Interviewer: What is the starting design, and how does it sit? The target is a nuclear transport factor 2 family protein from Mesorhizobium sp.

Target: MEAQVRKLFERYEQQLAGDADMDEVASAYACAFIAASPAGVMVGKNDDQLRQVMEQGYAHYRAIGMKEMRIRAVRVSPIDEHHCVAHVAWTSSYARKDRPDVTIDFDVHYLVQKLGGEPKIFGWVSGDEQEVLRKHGVV

Starting binder: PGDIMERALKANHIANVAKDYLKKGKLDDAKRYIESLGLRALILRITRNFIKIMAKQNPDDEALQRLGPKLVRWLNRKVREAERREQ

A model of the two together, with the target as the first chain:
């Protein structure tokens, strides 16, 4: 399972390195998921409405200067035969008007399930990304 | 990473709470809820877009058809105000 989970995040990183295909990004996720952060808990479905909003959000994110996201490290903590936590350390790059680019490090801890097919993300725990972007003058 | 999906989820949650207020005829309560969150322009913009999509996909929802456009117009103003503050 660990090797397949590492490949999942390698493919996810490749999507986020350029012009992302939101259907491919969404394919890394289960049909439903739970997200938690210091801002609270949210639940969602991996449906067409969400994908439409993801496309609009991604385009806006690029417009404010996002260049790429890259993985620094992946650590896998097994739960059982079909489940793990993938601790992913990300670095994102942002262009700033009339200033050097800024890089921002942050971690996301993903809940991953693999039954008989490809592994899928069904939840995650993250920090307050918008606060981090605000602190670095990106937003 | 999760920030693309997470932002979409946050805006979806906010839009659904606002929609619940609209179904009760409580446009001003929807506005107060959104204001109370202190949202930056990006999340306000995505929230507005969810409400527009919800209205398009639910043409038979009387409250959303009547009050949704009013909330979208108000959100357009809030997005512009927030964008000015941030730039």
């Amino acid at each position: 399972m660990e090797a397949q989970v590492r490949k999942l995040f390698e493919r996810y990183e490749q999507q986020l390195a350029g012009d992302a295909d939101m259907d491919e990004v969404a394919s890394a996720y289960a049909c439903a998921f739970i997200a938690a952060s210091p801002a609270g808990v949210m639940v969602g479905k991996n449906d067409d409405q969400l994908r439409q909003v993801m496309e609009q959000g991604y385009a806006h994110y690029r417009a404010i200067g996002m260049k790429e996201m890259r993985i620094r490290a992946v650590r896998v903590s097994p739960i059982d035969e079909h489940h793990c936590v993938a601790h992913v350390a990300w670095t994102s790059s942002y262009a700033r008007k009339d200033r050097p680019d800024v890089t921002i490090d942050f971690d996301v801890h993903y809940l991953v399930q693999k039954l008989g097919g490809e592994p899928k993300i069904f939840g995650w725990v993250s920090g307050d990304e918008q606060e981090v972007l605000r602190k670095h003058g990106v937003v | 990473p999760g920030d693309i999906m997470e932002r979409a989820l946050k805006a979806n949650h906010i839009a659904n709470v606002a929609k619940d207020y609209l179904k009760k005829g409580k446009l001003d309560d929807a506005k107060r809820y959104i204001e109370s969150l202190g949202l930056r322009a990006l999340i306000l913009r995505i929230t507005r877009n969810f409400i527009k999509i919800m209205a398009k996909q639910n043409p038979d929802d009387e409250a959303l058809q009547r009050l949704g456009p009013k909330l979208v117009r108000w959100l357009n103003r809030k997005v512009r105000e927030a964008e000015r503050r941030e730039q």

Designer: It is a helical minibinder of 87 residues with no reliable placement on the target, so its contacts are unknown. Every structure and binding outcome here is computed, not measured.

Interviewer: The first trial is I4S/L9I, in the binder's first helix. What happens?

Designer: Neither old residue has a known partner, and the pair makes a poorer predicted binder. The placement stays uncertain. Serine removes hydrophobic surface and isoleucine suits a helix less well than leucine, so either might contribute.

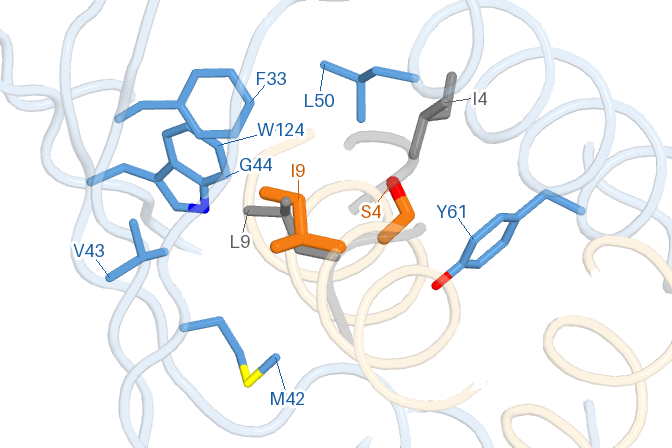
I4S/L9I with target F33, Y61 and W124, showing old side chains in gray, new ones in orange and target residues in blue. In every panel, a dashed line is a polar contact in that particular model; only those that persist from model to model count as bonds in the text.

Interviewer: What about L9R/I43T/R45N, which also reaches into helix 3?

Designer: All three start without defined contacts. Predicted affinity falls, and no clear pose emerges. Threonine and asparagine are weaker helix formers than the residues they replace, which is one possible cost.

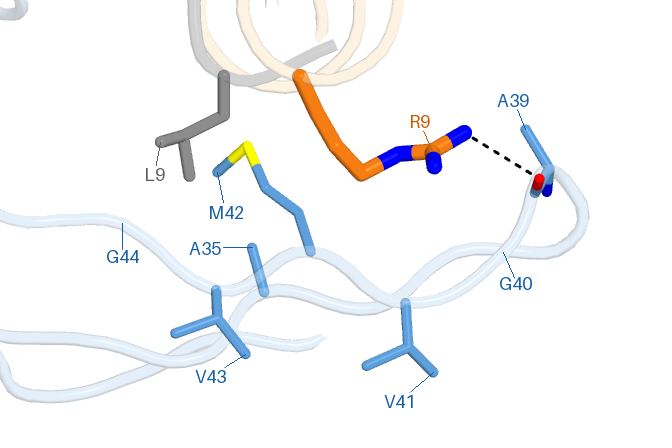
L9R with target A35, M42 and V43.

Interviewer: And L9R/F50I, changing two hydrophobic residues whose partners are unknown?

Designer: That scores below the start in the model. The binder is still unplaced, so I cannot separate the new charge in helix 1 from the lost ring in helix 3.

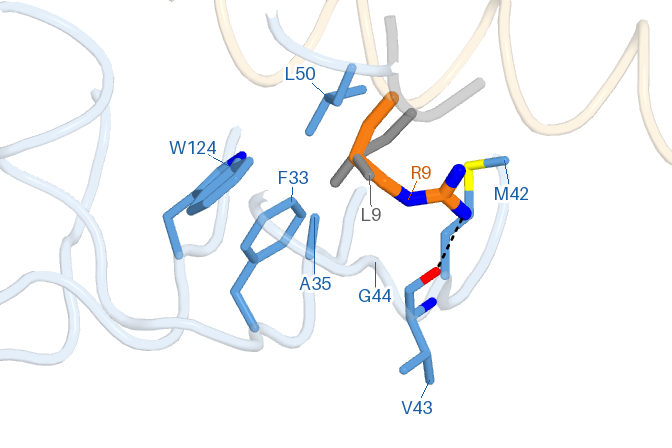
L9R with target F33, M42 and W124.

Interviewer: How does A8D/L9I fare?

Designer: These neighbors in helix 1 have no established contacts, and predicted binding is weaker once they change. The pose remains unresolved. Aspartate in place of alanine tends to destabilize a helix, a plausible but untested cause.

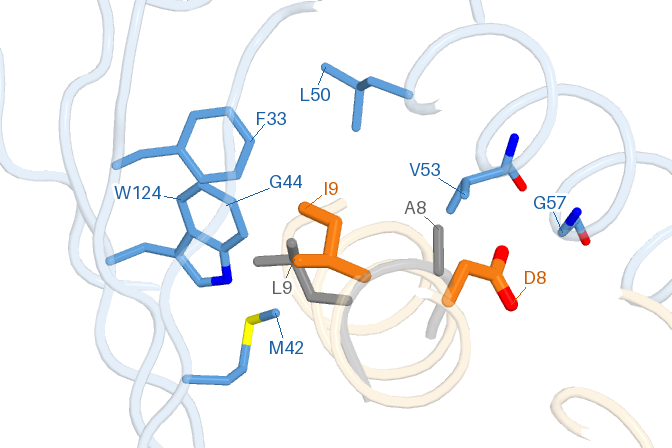
A8D/L9I with target F33, V53 and W124.

Interviewer: Next is M5S/E6D/L42E, two changes in helix 1 and one in helix 3.

Designer: What the originals touch is unknown. The modelled interface deteriorates, again without a dependable pose. Two large hydrophobic side chains become polar, perhaps leaving less surface to bury.

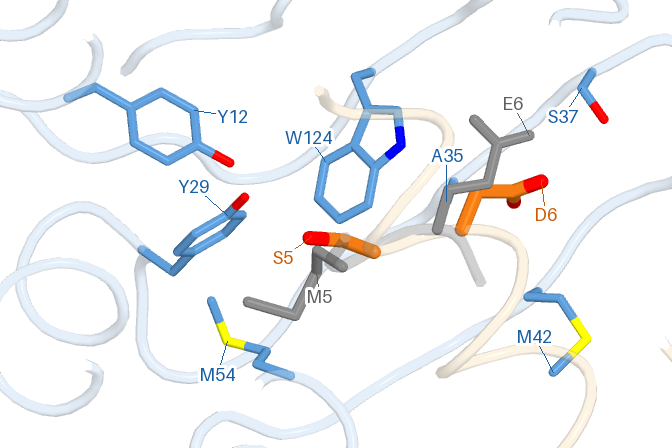
M5S/E6D with target Y29, S37 and W124.

Interviewer: D3K/R7K/A8R makes helix 1 more positive, at sites with no assigned partners. What follows?

Designer: Predicted affinity drops, and the binder finds no definite site. Positive charge near the start of a helix opposes its dipole, though no contacts support that explanation here.

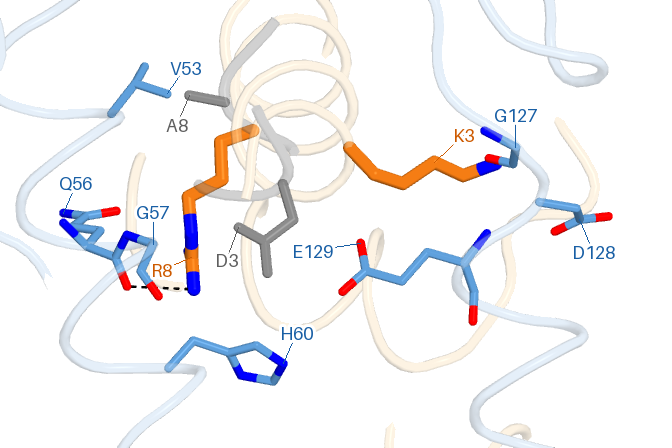
D3K/A8R with target V53, D128 and E129.

Interviewer: And R7Q/L9E/F50I, which moves the charge the other way?

Designer: I cannot place any of those three against the target beforehand. This is a poorer predicted binder too, and its position is just as uncertain, so the cause stays open.

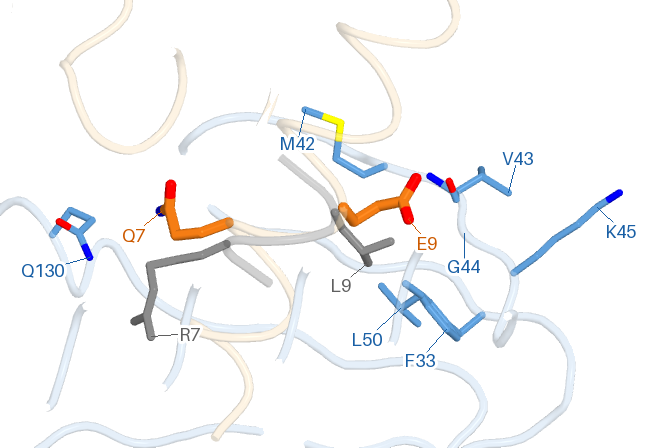
R7Q/L9E with target F33, K45 and Q130.

Interviewer: What does L9Q/N49L/F50L do?

Designer: It changes one residue in helix 1 and two in helix 3, none with known contacts. Predicted binding is about the same, with no settled pose. The changes may be harmless or may offset each other, and none is kept.

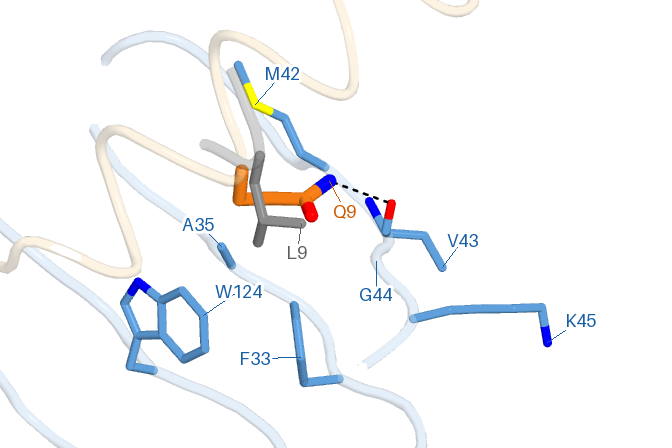
L9Q with target F33, M42 and W124.

Interviewer: P1Y/M5R alters the binder's tip and the first helix. How does it compare?

Designer: Neither P1 nor M5 has an identified partner. The variant scores below the start in the prediction and remains unplaced. It gains a ring while trading a hydrophobic side chain for a charge, and I cannot tell those effects apart.

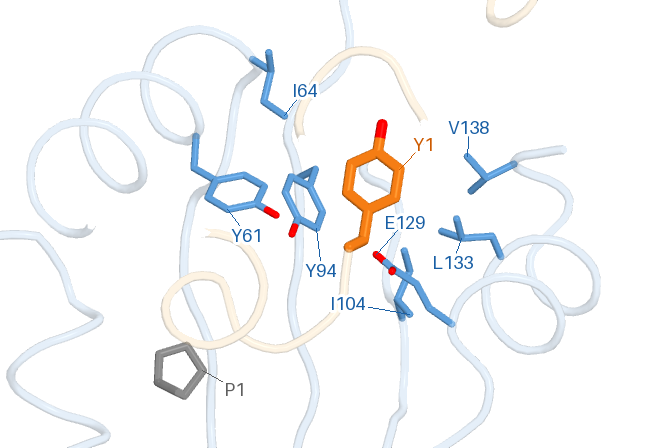
P1Y with target Y61, Y94 and L133, the old binder laid onto the new pose.

Interviewer: What about the more conservative D3E/A8V?

Designer: Both sites lack defined contacts. Predicted binding is weaker, and the placement is still doubtful. Valine's branching may strain helix 1, but that is only an inference.

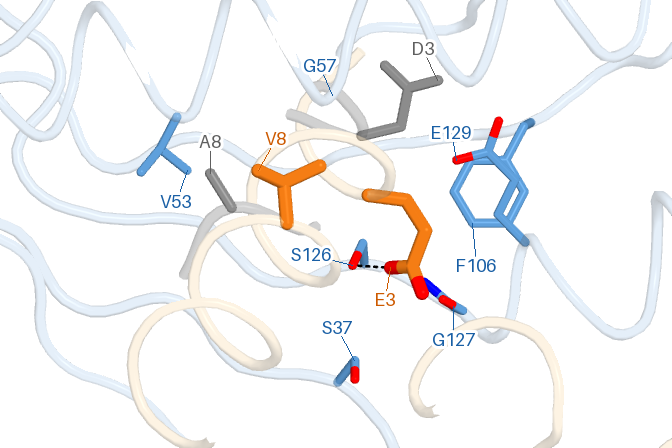
D3E/A8V with target S37, V53 and E129.

Interviewer: Then E6D/A8D/N12E, all in helix 1 and all without known partners?

Designer: Predicted affinity falls, with no trustworthy pose to examine. Acidic residues clustered along one helix could repel each other. The start remains the working design.

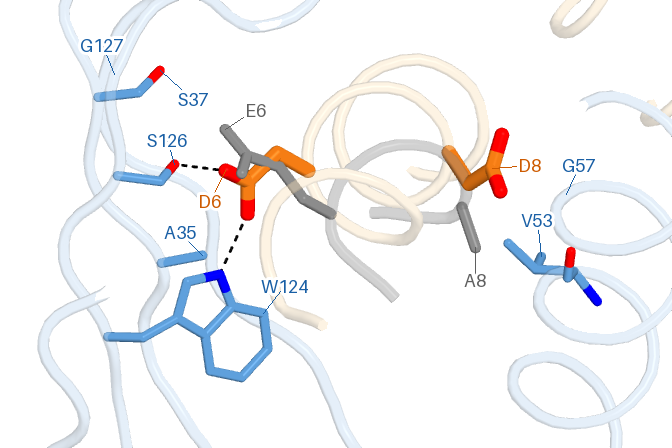
E6D/A8D with target S37, V53 and W124.

Interviewer: How does I4V/M54I turn out?

Designer: The binder's I4 in helix 1 and M54 in helix 3 have no assigned contacts. Predicted binding is essentially unchanged. A pose does appear, with V4 against target L16, M54 and Y58, while binder I54 makes no consistent contact. That suggests a hydrophobic patch within reach of helix 1, but the changes are not carried forward.

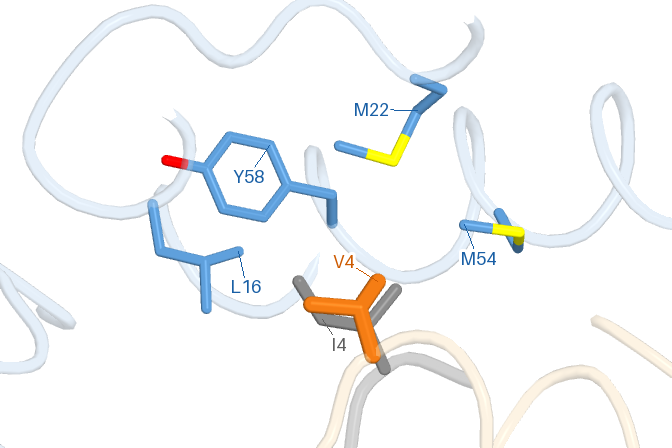
I4V with target L16, M54 and Y58.

Interviewer: And R40S/F50L?

Designer: R40 lies in a loop and F50 in helix 3, neither with known partners. The modelled interface improves, and this becomes the working design. Binder L50 rests against target V53, while S40 only grazes target Q130. Smaller side chains may let the binder settle against the target. F50L also appeared in a trial with no net effect, so I cannot credit it alone.

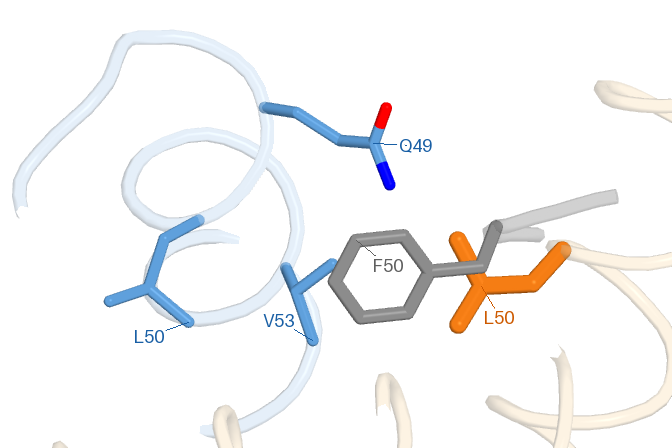
F50L with target Q49, L50 and V53.

Interviewer: From there, what does M5Q/R45E do?

Designer: Binder M5 nestles among target A26, Y29, F33, L50, M54 and W124, while R45 in helix 3 just brushes target H60. Predicted affinity falls sharply, and the defined pose is lost. A polar amide probably suits that hydrophobic pocket badly. This fits the earlier serine and arginine variants at position 5, although each came with other changes.

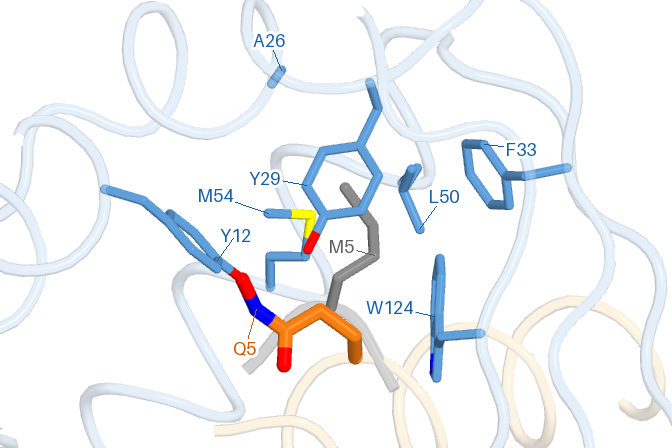
M5Q with target Y29, F33, M54 and W124.

Interviewer: P1F/I46F introduces two aromatic rings. What do they replace, and with what result?

Designer: P1 touches target Y94, I104 and L133, and I46 in helix 3 touches target V53. The result is a better predicted binder, and both changes are kept. F1 lies against target Y94, L133 and V138, and its backbone hydrogen-bonds to target S92. F46 keeps V53 and adds target G57 and Y61. Nearby contacts adjust, with binder I4 leaving target L16 and meeting Y61. The larger rings probably bury more surface, though either could account for the gain.

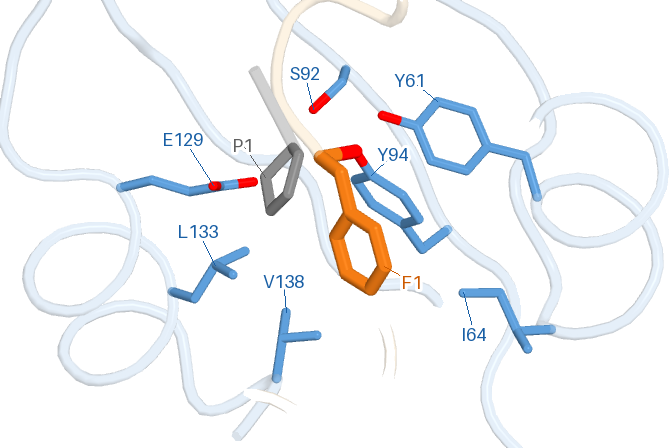
P1F with target S92, Y94, L133 and V138.

Interviewer: What about A8R/I53M?

Designer: Binder A8 sits against target L50 and M54, and binder I53 against target Q49, Q52 and V53. Predicted binding is much weaker, and the binder takes a different pose. R8 contacts target V53 and hydrogen-bonds to Q56, while M53 hardly reaches that same glutamine. Arginine may be too large for the space alanine occupies, and a new hydrogen bond does not ensure a gain.

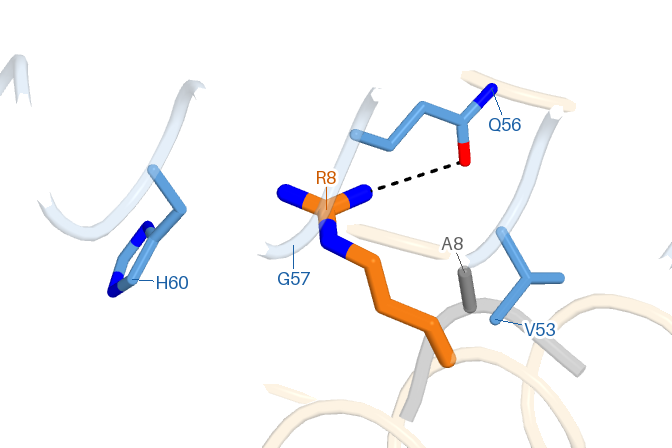
A8R with target V53, Q56 and H60, the old binder laid onto the new pose.

Interviewer: Next, E6S/A8E/F46V.

Designer: Binder E6 leans on target W124 and hydrogen-bonds to S126. A8 meets target L50 and M54, and F46 covers target V53, G57 and Y61. The variant scores far below the working design in the model and has no reliable pose. Shortening two contacting side chains while putting a charge against hydrophobic residues offers several likely causes, none isolated.

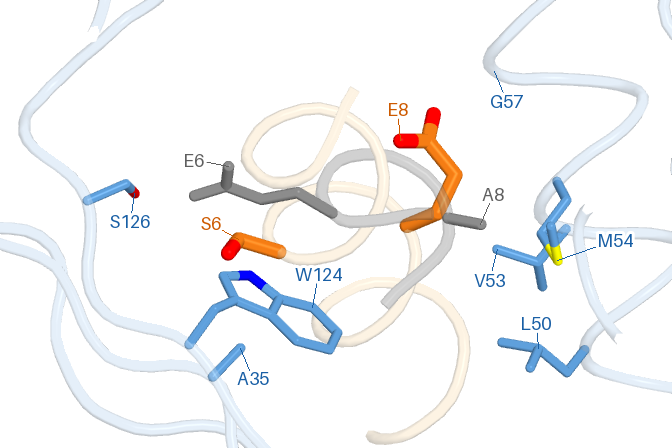
E6S/A8E with target M54, W124 and S126.

Interviewer: And K10N/L39A?

Designer: K10 in helix 1 touches target M42, and the loop residue L39 has no lasting target contact. The modelled interface deteriorates greatly. N10 still touches M42, and binder A39 stays clear of the target, but the pose shifts. F1 trades target Y94 and L133 for L16 and M69, and D3 moves its hydrogen bond from target Y12 to Y61. The contacts don't explain so large a loss. Weakened helix formation or internal packing is possible.

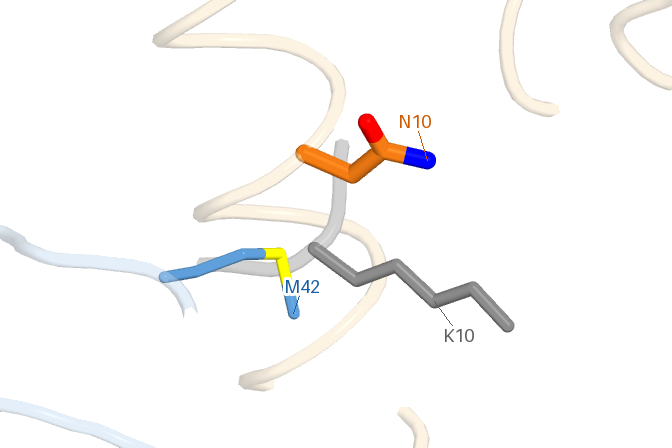
K10N with target M42.

Interviewer: What happens with E6R/N58D/K70E?

Designer: E6 has its contacts with target W124 and S126. N58 in a loop and K70 in helix 4 have no persistent ones. Predicted affinity rises greatly, and all three changes are kept. R6 stretches across target A35, A36, A39, G40 and M42, and hydrogen-bonds to S37, while D58 and E70 remain off the interface.

The pose shifts as well. The backbone of binder G2 now hydrogen-bonds to target W124, D3 exchanges target Y12 for S37, and F1 leaves target Y94 and L133. Arginine's reach probably suits this stretch of small residues, consistent with the poorer predictions for variants carrying short aspartate or serine at position 6. The two distant changes could still contribute.

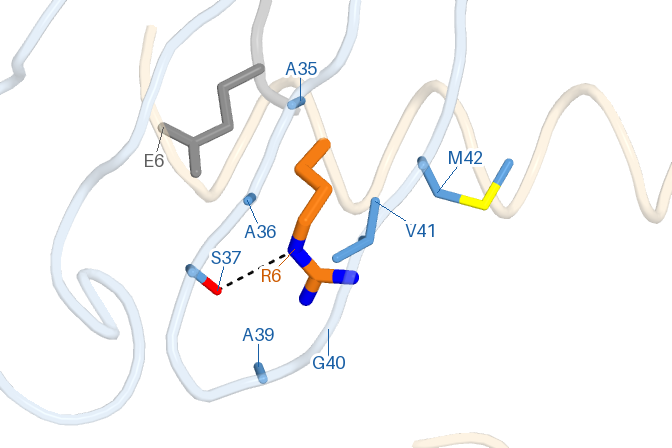
E6R with target A35, S37, G40 and M42.

Interviewer: Which design is best overall?

Designer: That one, carrying P1F/E6R/R40S/I46F/F50L/N58D/K70E. It is a far better predicted binder than the start, and its interface is modelled with confidence.

Final binder: FGDIMRRALKANHIANVAKDYLKKGKLDDAKRYIESLGLSALILRFTRNLIKIMAKQDPDDEALQRLGPELVRWLNRKVREAERREQ

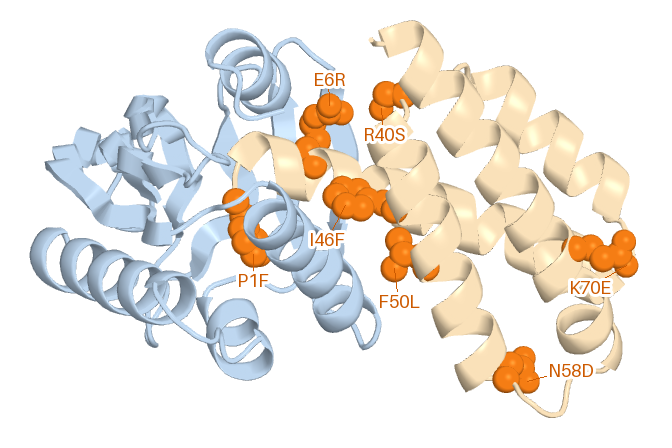
The whole final complex, with the target in pale blue, the binder in pale orange and side chains that differ from the start as orange spheres.

Interviewer: So what does this target want from a binder?

Designer: The predictions favor a first helix with a hydrophobic face. Binder F1 meets target L16, M54, Y58 and Y61, and I4 lies by target G57, H60 and Y61. M5 sits among target Y29, F33, M54 and W124, with L9 alongside at F33, V53 and W124. Position 8 stays small, as alanine against target V53.

They also favor polar partners around that face. Binder D3 and the long R6 hydrogen-bond to target S37, while N12 and N16 do so to target Q49. R7 forms a salt bridge with target D128, although binder D3 is close enough to that acid to risk repulsion.

Helix 3 supplies a second surface along a target helix. Binder L42, F46, L50 and I53 provide nonpolar bulk across target H60, Q56 and Q52. Binder N49 and Q57 add hydrogen bonds to target Q56 and Q52, respectively.

As for what to avoid, the predictions disfavor variants with a polar residue at position 5, a short one at 6, or a larger or charged one at 8, and they give no reason to replace L9, K10 or L39. Every trial combines changes, so these are patterns across designs, and no single residue's contribution is established.